A minibinder for phospholipid-metabolizing enzyme A-C1

Start with a glutamine. It sits on a helix of our target, phospholipid-metabolizing enzyme A-C1 from the scallop family Pectinidae, with arginines beside it and leucines one turn along. A side chain arriving here meets both polar and oily neighbours. Our binder is a helical protein of 72 residues. Every structure we discuss, and every gain, loss or tie, is a computational estimate and has not been measured.

The target sequence: MKGFFRKIKGSLECFSASSTDLSKSLSCVESIRSQRARIERSLRKRKRGDMIKMIRKGFLHYAIYIGRDKIVDLVADNGGEVSSRNLYETVGDSECAIDNYLDEQRSPYSKRRVVQRALLSIADQHIYSLGTYNCEHFATWCRYGYKCCHQPCEVAAMFGAISESSLSSS

The starting binder: MDELFEKLKKLVKEKDRLLVLALGLGLIDDDEKDEAKEEIMNMSEEEVEEPGEEVFEFMKEIVEDGDDDDDN

In silico complex, binder last:
């Protein structure tokens, strides 16, 4: 019974991957190593509580680094979801950088408090109020306690939300 | 006692929040969601305490990792 949830995840993923193709995995491993090396060069100095910027097609994605090569981010799927994901898998082929762009204007919370806020958000009520939240708002809220977005609010458009009609008051 | 840790500790005692946390932390894959939901729903309150405490301690380790030793 100990580690019940941890045991289930690893076992099923391993079996699915290994039954697919083992001879082609060598070239996939080399591609993954190259991608990982690129990401590591960009993010080598990352620390817990940092905002990680990822350049997507048409927008910037932001996440909170929580250590152990994991991030926490808000993704707009199904009305907005906050979850912890693997850093390298989330960045993928995107260009990336550490980007704590409000540090000169706001005092960030401690690394510990930023991580606590990120983890709490996975199960917090913030999920149902995310009609006006996007990934950048989430990351800045975690780090600074202040919601900021200095790119067009494409995350609100991903919800199909009419952000211009209801957001002037937030 | 840390106010945010108290909130996290409370959340892992609630079956629906514990399931959301386990999924969101990647401890359970999305394709295992229905099976895990059934398993949690069939647990007694006593049975939920152990996995709840394990998830809380996992989060606590993440929060406390590196706070006091890697500031070189």
């Amino acid at each position: 019974m100990k580690g019940f949830f941890r045991k289930i995840k690893g076992s099923l993923e391993c079996f699915s991957a290994s039954s697919t193709d083992l001879s082609k995995s060598l070239s996939c491993v080399e591609s993954i190593r190259s991608q990982r090396a690129r990401i590591e060069r960009s993010l080598r100095k990352r620390k817990r509580g940092d905002m990680i910027k990822m350049i997507r097609k048409g927008f910037l994605h932001y996440a909170i680094y929580i250590g152990r090569d994991k991030i926490v981010d808000l993704v707009a799927d199904n009305g907005g979801e906050v979850s912890s994901r693997n850093l390298y898998e989330t960045v993928g082929d995107s260009e990336c950088a550490i980007d704590n762009y409000l540090d000169e204007q706001r005092s960030p919370y401690s690394k510990r408090r930023v991580v606590q806020r990120a983890l709490l958000s996975i199960a917090d009520q913030h999920i149902y109020s995310l009609g006006t939240y996007n990934c950048e708002h989430f990351a800045t809220w975690c780090r600074y306690g202040y919601k900021c977005c200095h790119q067009p609010c494409e995350v609100a458009a991903m919800f199909g939300a009419i952000s211009e009609s209801s957001l002037s008051s937030s | 006692m840390d106010e945010l840790f108290e909130k996290l500790k409370k959340l892992v005692k609630e079956k629906d929040r514990l399931l959301v946390l386990a999924l969101g932390l990647g401890l359970i894959d999305d394709d295992e969601k229905d099976e895990a939901k059934e398993e949690i729903m069939n647990m007694s309150e006593e049975e939920v305490e152990e996995p709840g405490e394990e998830v809380f301690e996992f989060m606590k380790e993440i929060v406390e990792d590196g706070d006091d030793d890697d500031d070189n």

That glutamine is the target's Gln116. The binder's first, second and fourth helices gather around the helix that carries it, while other binder residues meet the target's N-terminal helix, and an acidic tail lies near basic target residues such as Arg48 and Arg68. All mutations are in the binder. Each variant is made from, and compared with, the best design so far, which we call the parent sequence.

1. We begin with asparagine in place of Leu4 and aspartate in place of Glu61, and the variant ranks better. In the first helix, Leu4 rests against the target's Arg113 and Gln116. Asn4 instead hydrogen-bonds to Gln116 and touches Leu120, and pairing one amide with another plausibly suits this polar spot. Position 61, in the fourth helix, only grazes the target's Arg68 with either acid. Some contacts with the target's N-terminus are lost, and neither mutation is tested alone. Both go into the new parent sequence.

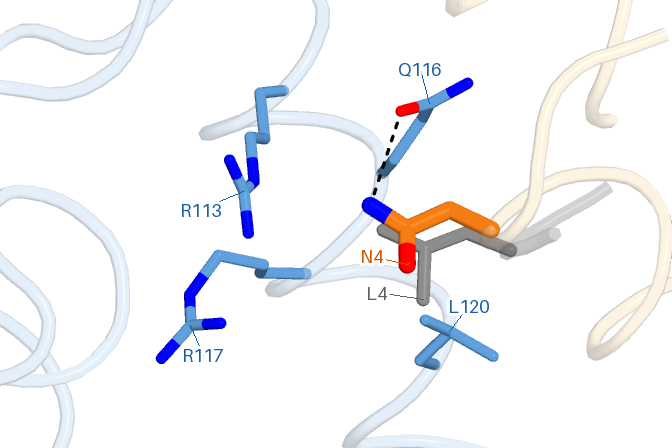
Asparagine in place of Leu4 near the target's Arg113, Gln116 and Leu120, with the old side chain gray, the new one orange and target residues blue. Dashes in these pictures mark polar contacts in a single prediction; only those that persist from model to model count as bonds in the text.

2. With glycine in place of Arg17, glutamate in place of Asp29 and aspartate in place of Glu64, the modelled interface deteriorates sharply. Arg17, in the second helix, hydrogen-bonds to the backbone of the target's Ala123. Glycine gives that up, and its flexibility may also weaken the helix. Asp64 keeps the salt bridge to the target's Arg112, and Glu29 merely brushes the target's Ser11. The glycine is therefore the likeliest cause, and the parent sequence stays.

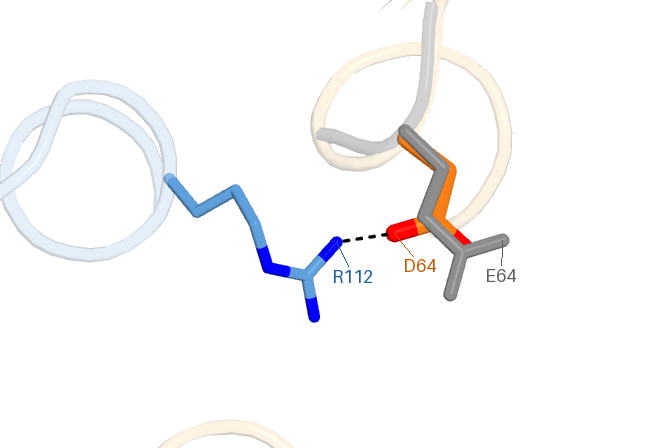
Aspartate in place of Glu64 beside the target's Arg112, with the old binder laid onto the new pose.

3. Phenylalanine in place of Leu21, leucine in place of Ala22 and isoleucine in place of Glu54 are together predicted to be tolerated. Phe21, in the second helix, covers the target's Ile122 and Ala123, just as leucine does. Positions 22 and 54, previously without a lasting partner, now reach the target's Ile8 and Lys9, respectively. The extra contact brings no advantage, so nothing is carried forward.

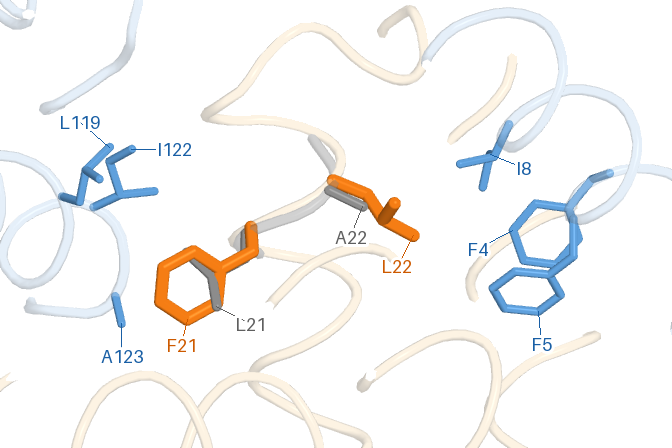
Phenylalanine in place of Leu21 and leucine in place of Ala22 near the target's Ile8, Ile122 and Ala123, with the old binder laid onto the new pose.

4. Next come tyrosine in place of Phe5 and glutamate in place of Asp65, and the ranking hardly moves. Either aromatic ring lies against the target's Gln116, and either acid in the tail forms a salt bridge with the target's Arg68. Glu65 adds a backbone hydrogen bond to the target's Arg48, while the binder's Leu8 loses touch with the target's Leu119. These conservative exchanges largely preserve the chemistry, and we keep the parent sequence.

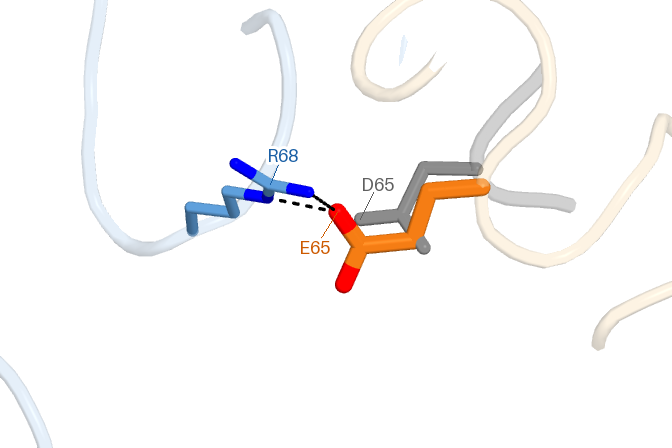
Glutamate in place of Asp65 beside the target's Arg68, with the old binder laid onto the new pose.

5. Methionine in place of Leu8, isoleucine in place of Glu54 and serine in place of Asp67 are predicted to be advantageous. Met8, in the first helix, retains leucine's contacts with the target's Leu119 and Leu120, and its long, flexible chain also reaches Gln116. Ile54 now settles against the target's Phe5 and Ile8, oily partners that suit it better than the lysine it meets in variant 3. Ser67 gives up only a glancing contact with the target's Lys111. Fuller hydrophobic packing is a reasonable explanation, though we cannot divide the credit. All three mutations join the parent sequence.

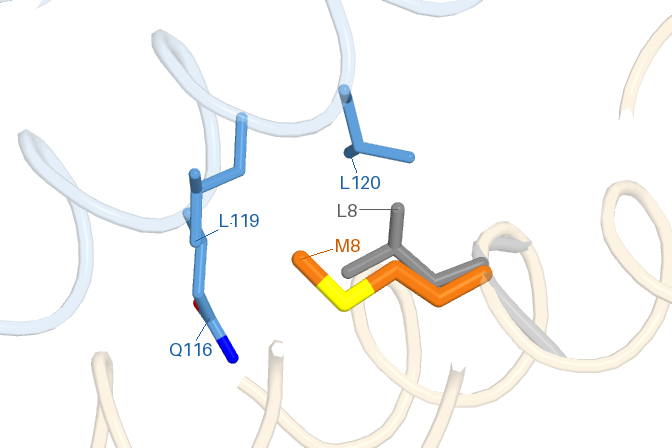
Methionine in place of Leu8 among the target's Gln116, Leu119 and Leu120, with the old binder laid onto the new pose.

6. A variant with arginine in place of Lys7 and glutamate in place of Asp29 ranks level with the parent sequence. Arg7, in the first helix, still leans on the target's Leu120 and adds a salt bridge to Asp124. Loop position 29 has no stable partner with either acid. Perhaps the new bridge is worth little because water competes for both charges. Neither mutation is kept.

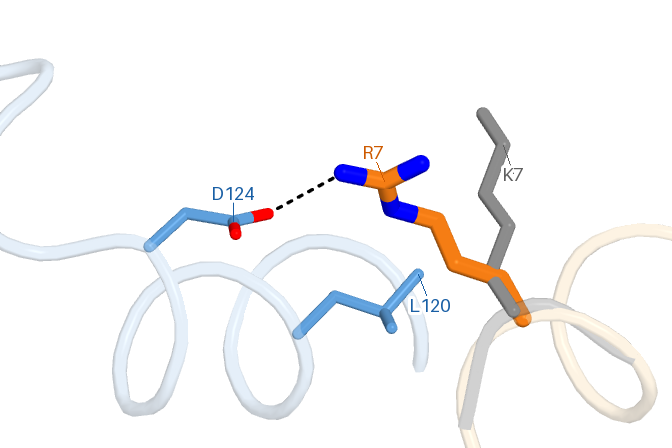
Arginine in place of Lys7 near the target's Leu120 and Asp124.

7. Now take phenylalanine in place of Leu21, glutamate in place of Asp29 and lysine in place of Asp31. The modelled interface is essentially unchanged. Phe21 again meets the target's Ile122 and Ala123, so this patch seems to accept either hydrophobic shape. Positions 29 and 31 make no lasting contact before or after, which may be why even a charge reversal passes unnoticed. The parent sequence stands.

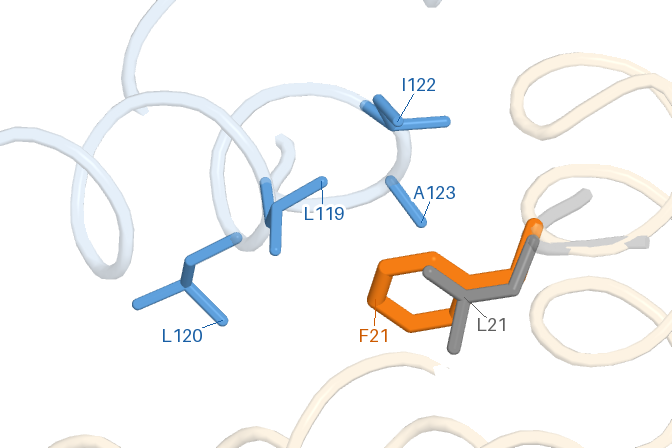
Phenylalanine in place of Leu21 beside the target's Ile122 and Ala123.

8. Leucine in place of Asn4, isoleucine in place of Met8 and methionine in place of Ile62 give a variant that ranks worse. Leu4 returns to the target's Arg113 and cannot make asparagine's hydrogen bond to Gln116. Ile8 holds the target's Leu120 but loses Gln116 and Leu119. Met62, in the fourth helix, keeps the target's Ile66 but trades Leu119 for Arg68. Each mutation loosens the hold on the same target helix, so any of them may contribute. We discard them all.

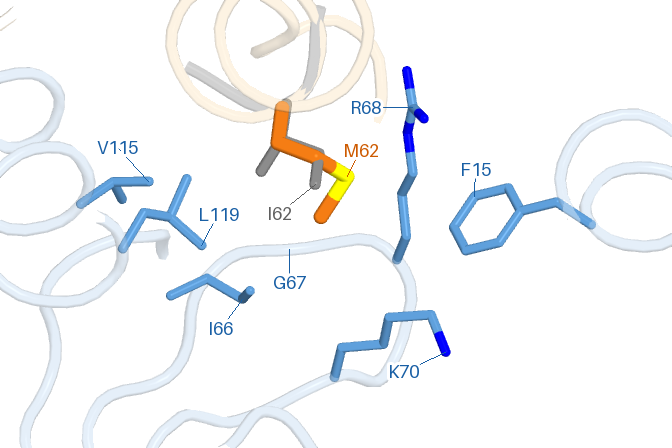
Methionine in place of Ile62 near the target's Ile66, Arg68 and Leu119.

9. Threonine in place of Asn4 with valine in place of Met8 is predicted to be severely damaging. Thr4 still touches the target's Gln116 and Leu120, but the hydrogen bond is gone. Val8 only just reaches Leu120 and leaves Gln116 and Leu119 behind. Both new residues are short and branch close to the backbone, which probably costs reach and helix stability alike. A new salt bridge from the binder's Asp70 to the target's Lys47 does not compensate, and the parent sequence is retained.

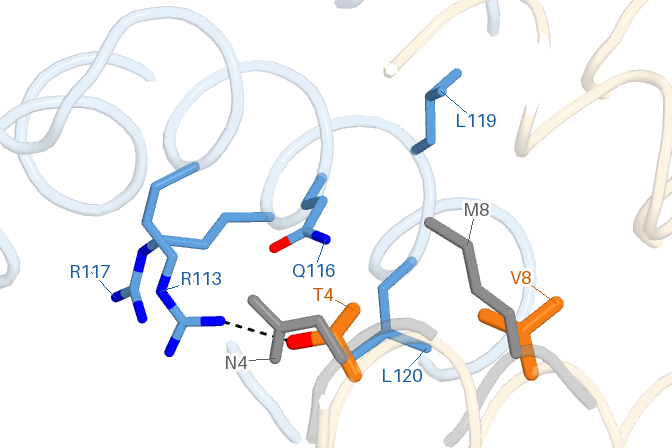
Threonine in place of Asn4 and valine in place of Met8 near the target's Gln116, Leu119 and Leu120.

10. Arginine in place of Lys7, together with arginine in place of Lys37, makes no real difference to the ranking. Arg7 once more touches the target's Leu120 and pairs with Asp124. Position 37, in the third helix, does not engage the target with either side chain. Both charges are conserved, and so is our parent sequence.

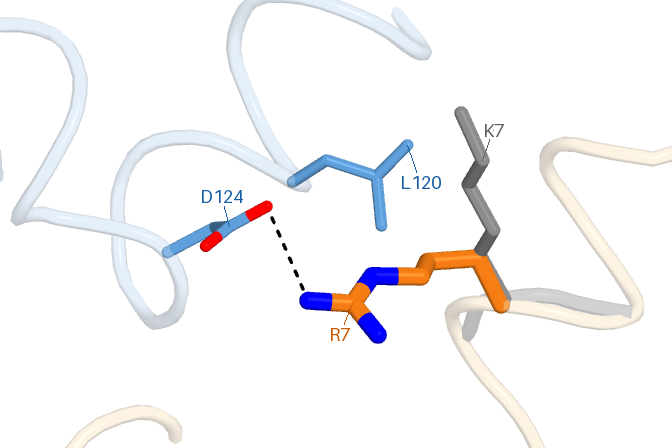
Arginine in place of Lys7, shown with the target's Leu120 and Asp124.

11. Combining arginine in place of Lys7, glutamate in place of Asp29 and leucine in place of Val48 is predicted to be neutral. The binder's positions 29 and 48 remain without steady partners, and Arg7 again bridges to the target's Asp124. That bridge has now appeared in several combinations without an improvement, so it seems dispensable. These mutations are left behind.

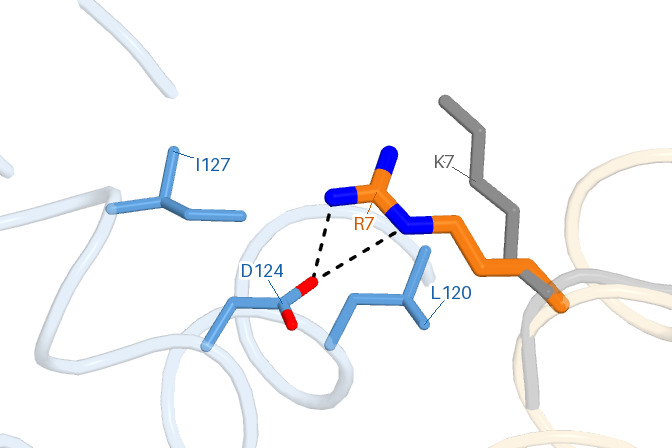
Arginine in place of Lys7 with the target's Leu120, Asp124 and Ile127.

12. With leucine in place of Val20 and glutamate in place of Asp68, the modelled interface holds steady. Position 20, in the second helix, shifts its contact from the target's Gln125 to Ala123. In the tail, Asp68 makes a backbone hydrogen bond to the target's Lys47, whereas Glu68 hydrogen-bonds to the target's Tyr65 and the backbone of Arg68. This looks like an even exchange of partners, and the parent sequence remains.

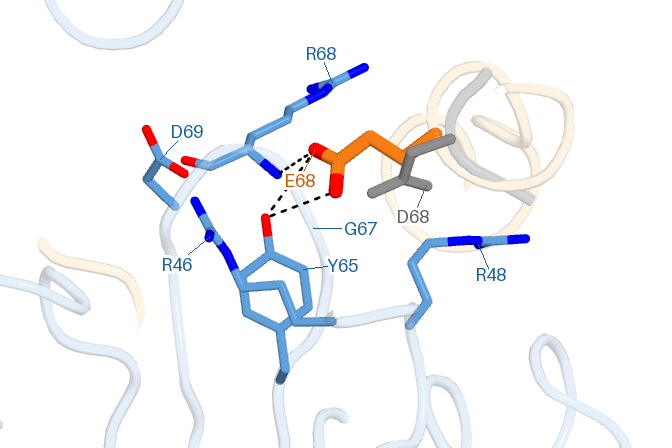
Glutamate in place of Asp68 near the target's Tyr65, Gly67 and Arg68.

13. The variant with serine in place of Gly26, isoleucine in place of Phe58 and tryptophan in place of Val63 ranks far worse. It cannot be placed reliably on the target, so we reason from the old contacts. In the fourth helix, Phe58 meets the target's Leu12, and Val63 fits against Arg112 and Gln116. Tryptophan may be too bulky there, and isoleucine may not replace the ring. Gly26 only skims the target's Ser11, but its loop may need glycine's flexibility. None of the mutations is adopted.

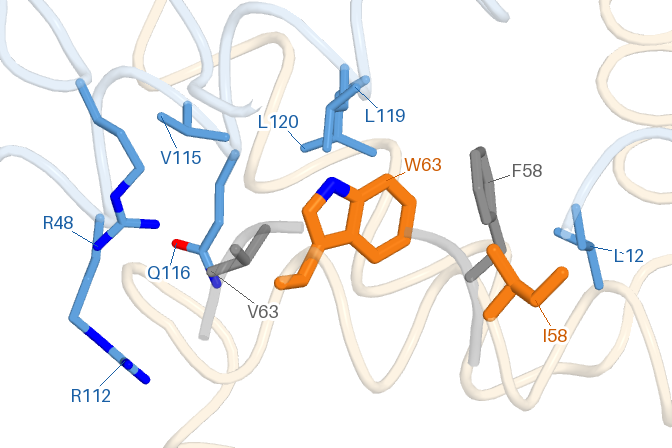
Tryptophan in place of Val63 and isoleucine in place of Phe58 near the target's Leu12, Arg112 and Gln116, with the variant laid onto the earlier design's pose.

14. Alanine in place of Leu18, phenylalanine in place of Leu21 and glutamine in place of Glu64 are predicted to be highly damaging, and no trustworthy binding arrangement emerges. Phe21 is tolerated in variants 3 and 7, which points toward the other mutations. Yet Leu18 only grazes the target's Phe4, and Glu64 only grazes the target's Arg48 and Arg112, so the contacts do not explain the drop. Leu18 may support the binder's own core, or the negative charge may matter near those arginines. We stay with the parent sequence.

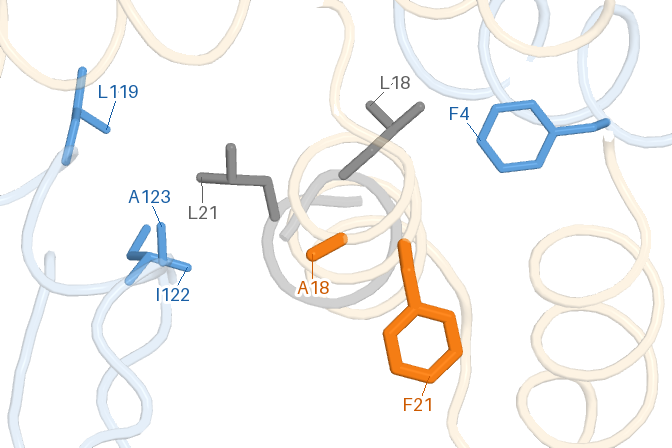
Phenylalanine in place of Leu21 and alanine in place of Leu18 near the target's Phe4, Ile122 and Ala123, with the variant laid onto the earlier design's pose.

15. Under glutamine in place of Leu27, leucine in place of Met43 and tyrosine in place of Asp69, the modelled interface deteriorates greatly, and the binder's position becomes uncertain. In the parent sequence, loop residue Leu27 nestles among the target's Ile8, Ser11 and Leu12, a largely oily setting that probably disfavors glutamine. Met43 touches the target's Phe4, and Asp69 forms a salt bridge with the target's Arg48 that tyrosine cannot make. Any of these changes could matter, and all are dropped.

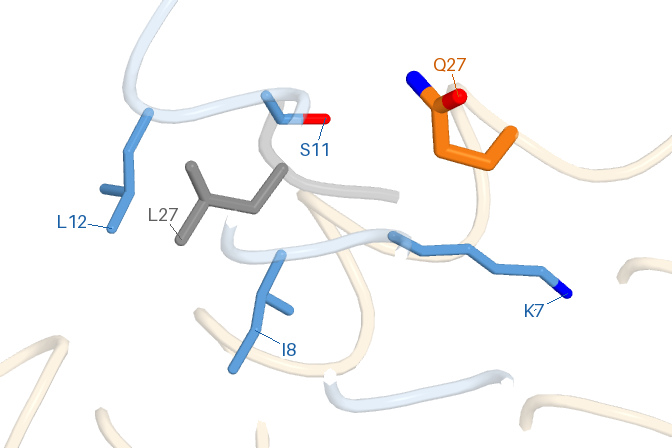
Glutamine in place of Leu27 near the target's Ile8, Ser11 and Leu12, with the variant laid onto the earlier design's pose.

16. Methionine in place of Ile62 and alanine in place of Val63 rank worse. As in variant 8, Met62 exchanges the target's Leu119 for Arg68, and here it also loses its backbone hydrogen bond to the target's Arg48. Ala63 keeps its own bond to Arg48, but touches the target's Val115 instead of Arg112 and Gln116. The original branched pair seems to fill this space better, and the parent sequence is unchanged.

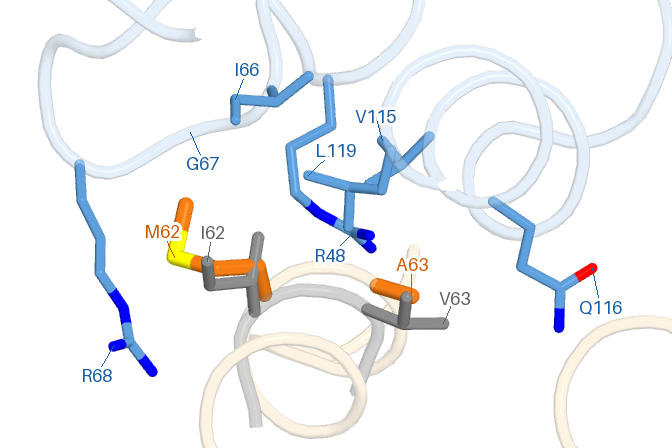
Methionine in place of Ile62 and alanine in place of Val63 near the target's Arg48, Ile66, Val115 and Leu119.

The best design overall is variant 5, which carries Asn4, Met8, Ile54, Asp61 and Ser67. It ranks better than the starting binder and its interface is predicted with confidence, although whether it really binds is unknown.

Its sequence: MDENFEKMKKLVKEKDRLLVLALGLGLIDDDEKDEAKEEIMNMSEEEVEEPGEIVFEFMKDIVEDGSDDDDN

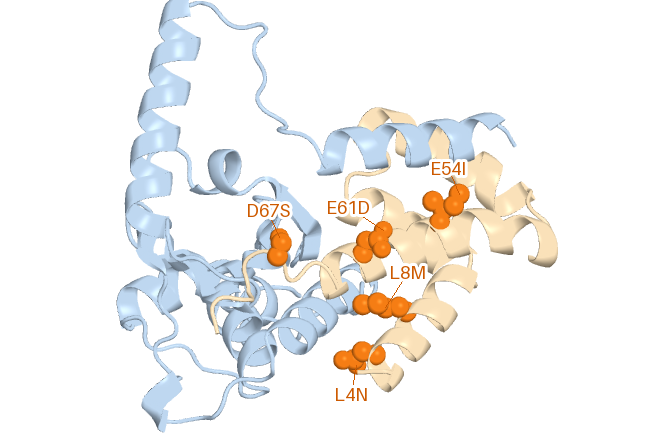
The final complex, with the target pale blue, the binder pale orange and the side chains that differ from the start as orange spheres.

So what does this target want? Most mutations come in groups, so these preferences are inferences. Along the target's Gln116, Leu119 and Leu120, the predictions favor a hydrogen-bonding amide at binder position 4, a long, flexible hydrophobe at 8, and branched hydrophobes at 62 and 63. Near the target's Ile122 and Ala123, they favor keeping Arg17 and accept leucine or phenylalanine at 21. Against the target's N-terminal helix, the favored design uses the binder's hydrophobic Leu27, Met43, Ile54 and Phe58, and its tail offers acids at 65 and 69 to the target's Arg68 and Arg48.

The predictions argue against short, branched residues at binder positions 4 and 8, glycine at 17, methionine at 62, and much larger or smaller side chains at 63. They also suggest caution about trimming Leu18, neutralizing Glu64 or making position 27 polar. An extra salt bridge from position 7, or substitutions at positions that do not touch the target, bring no predicted gain in the combinations tried.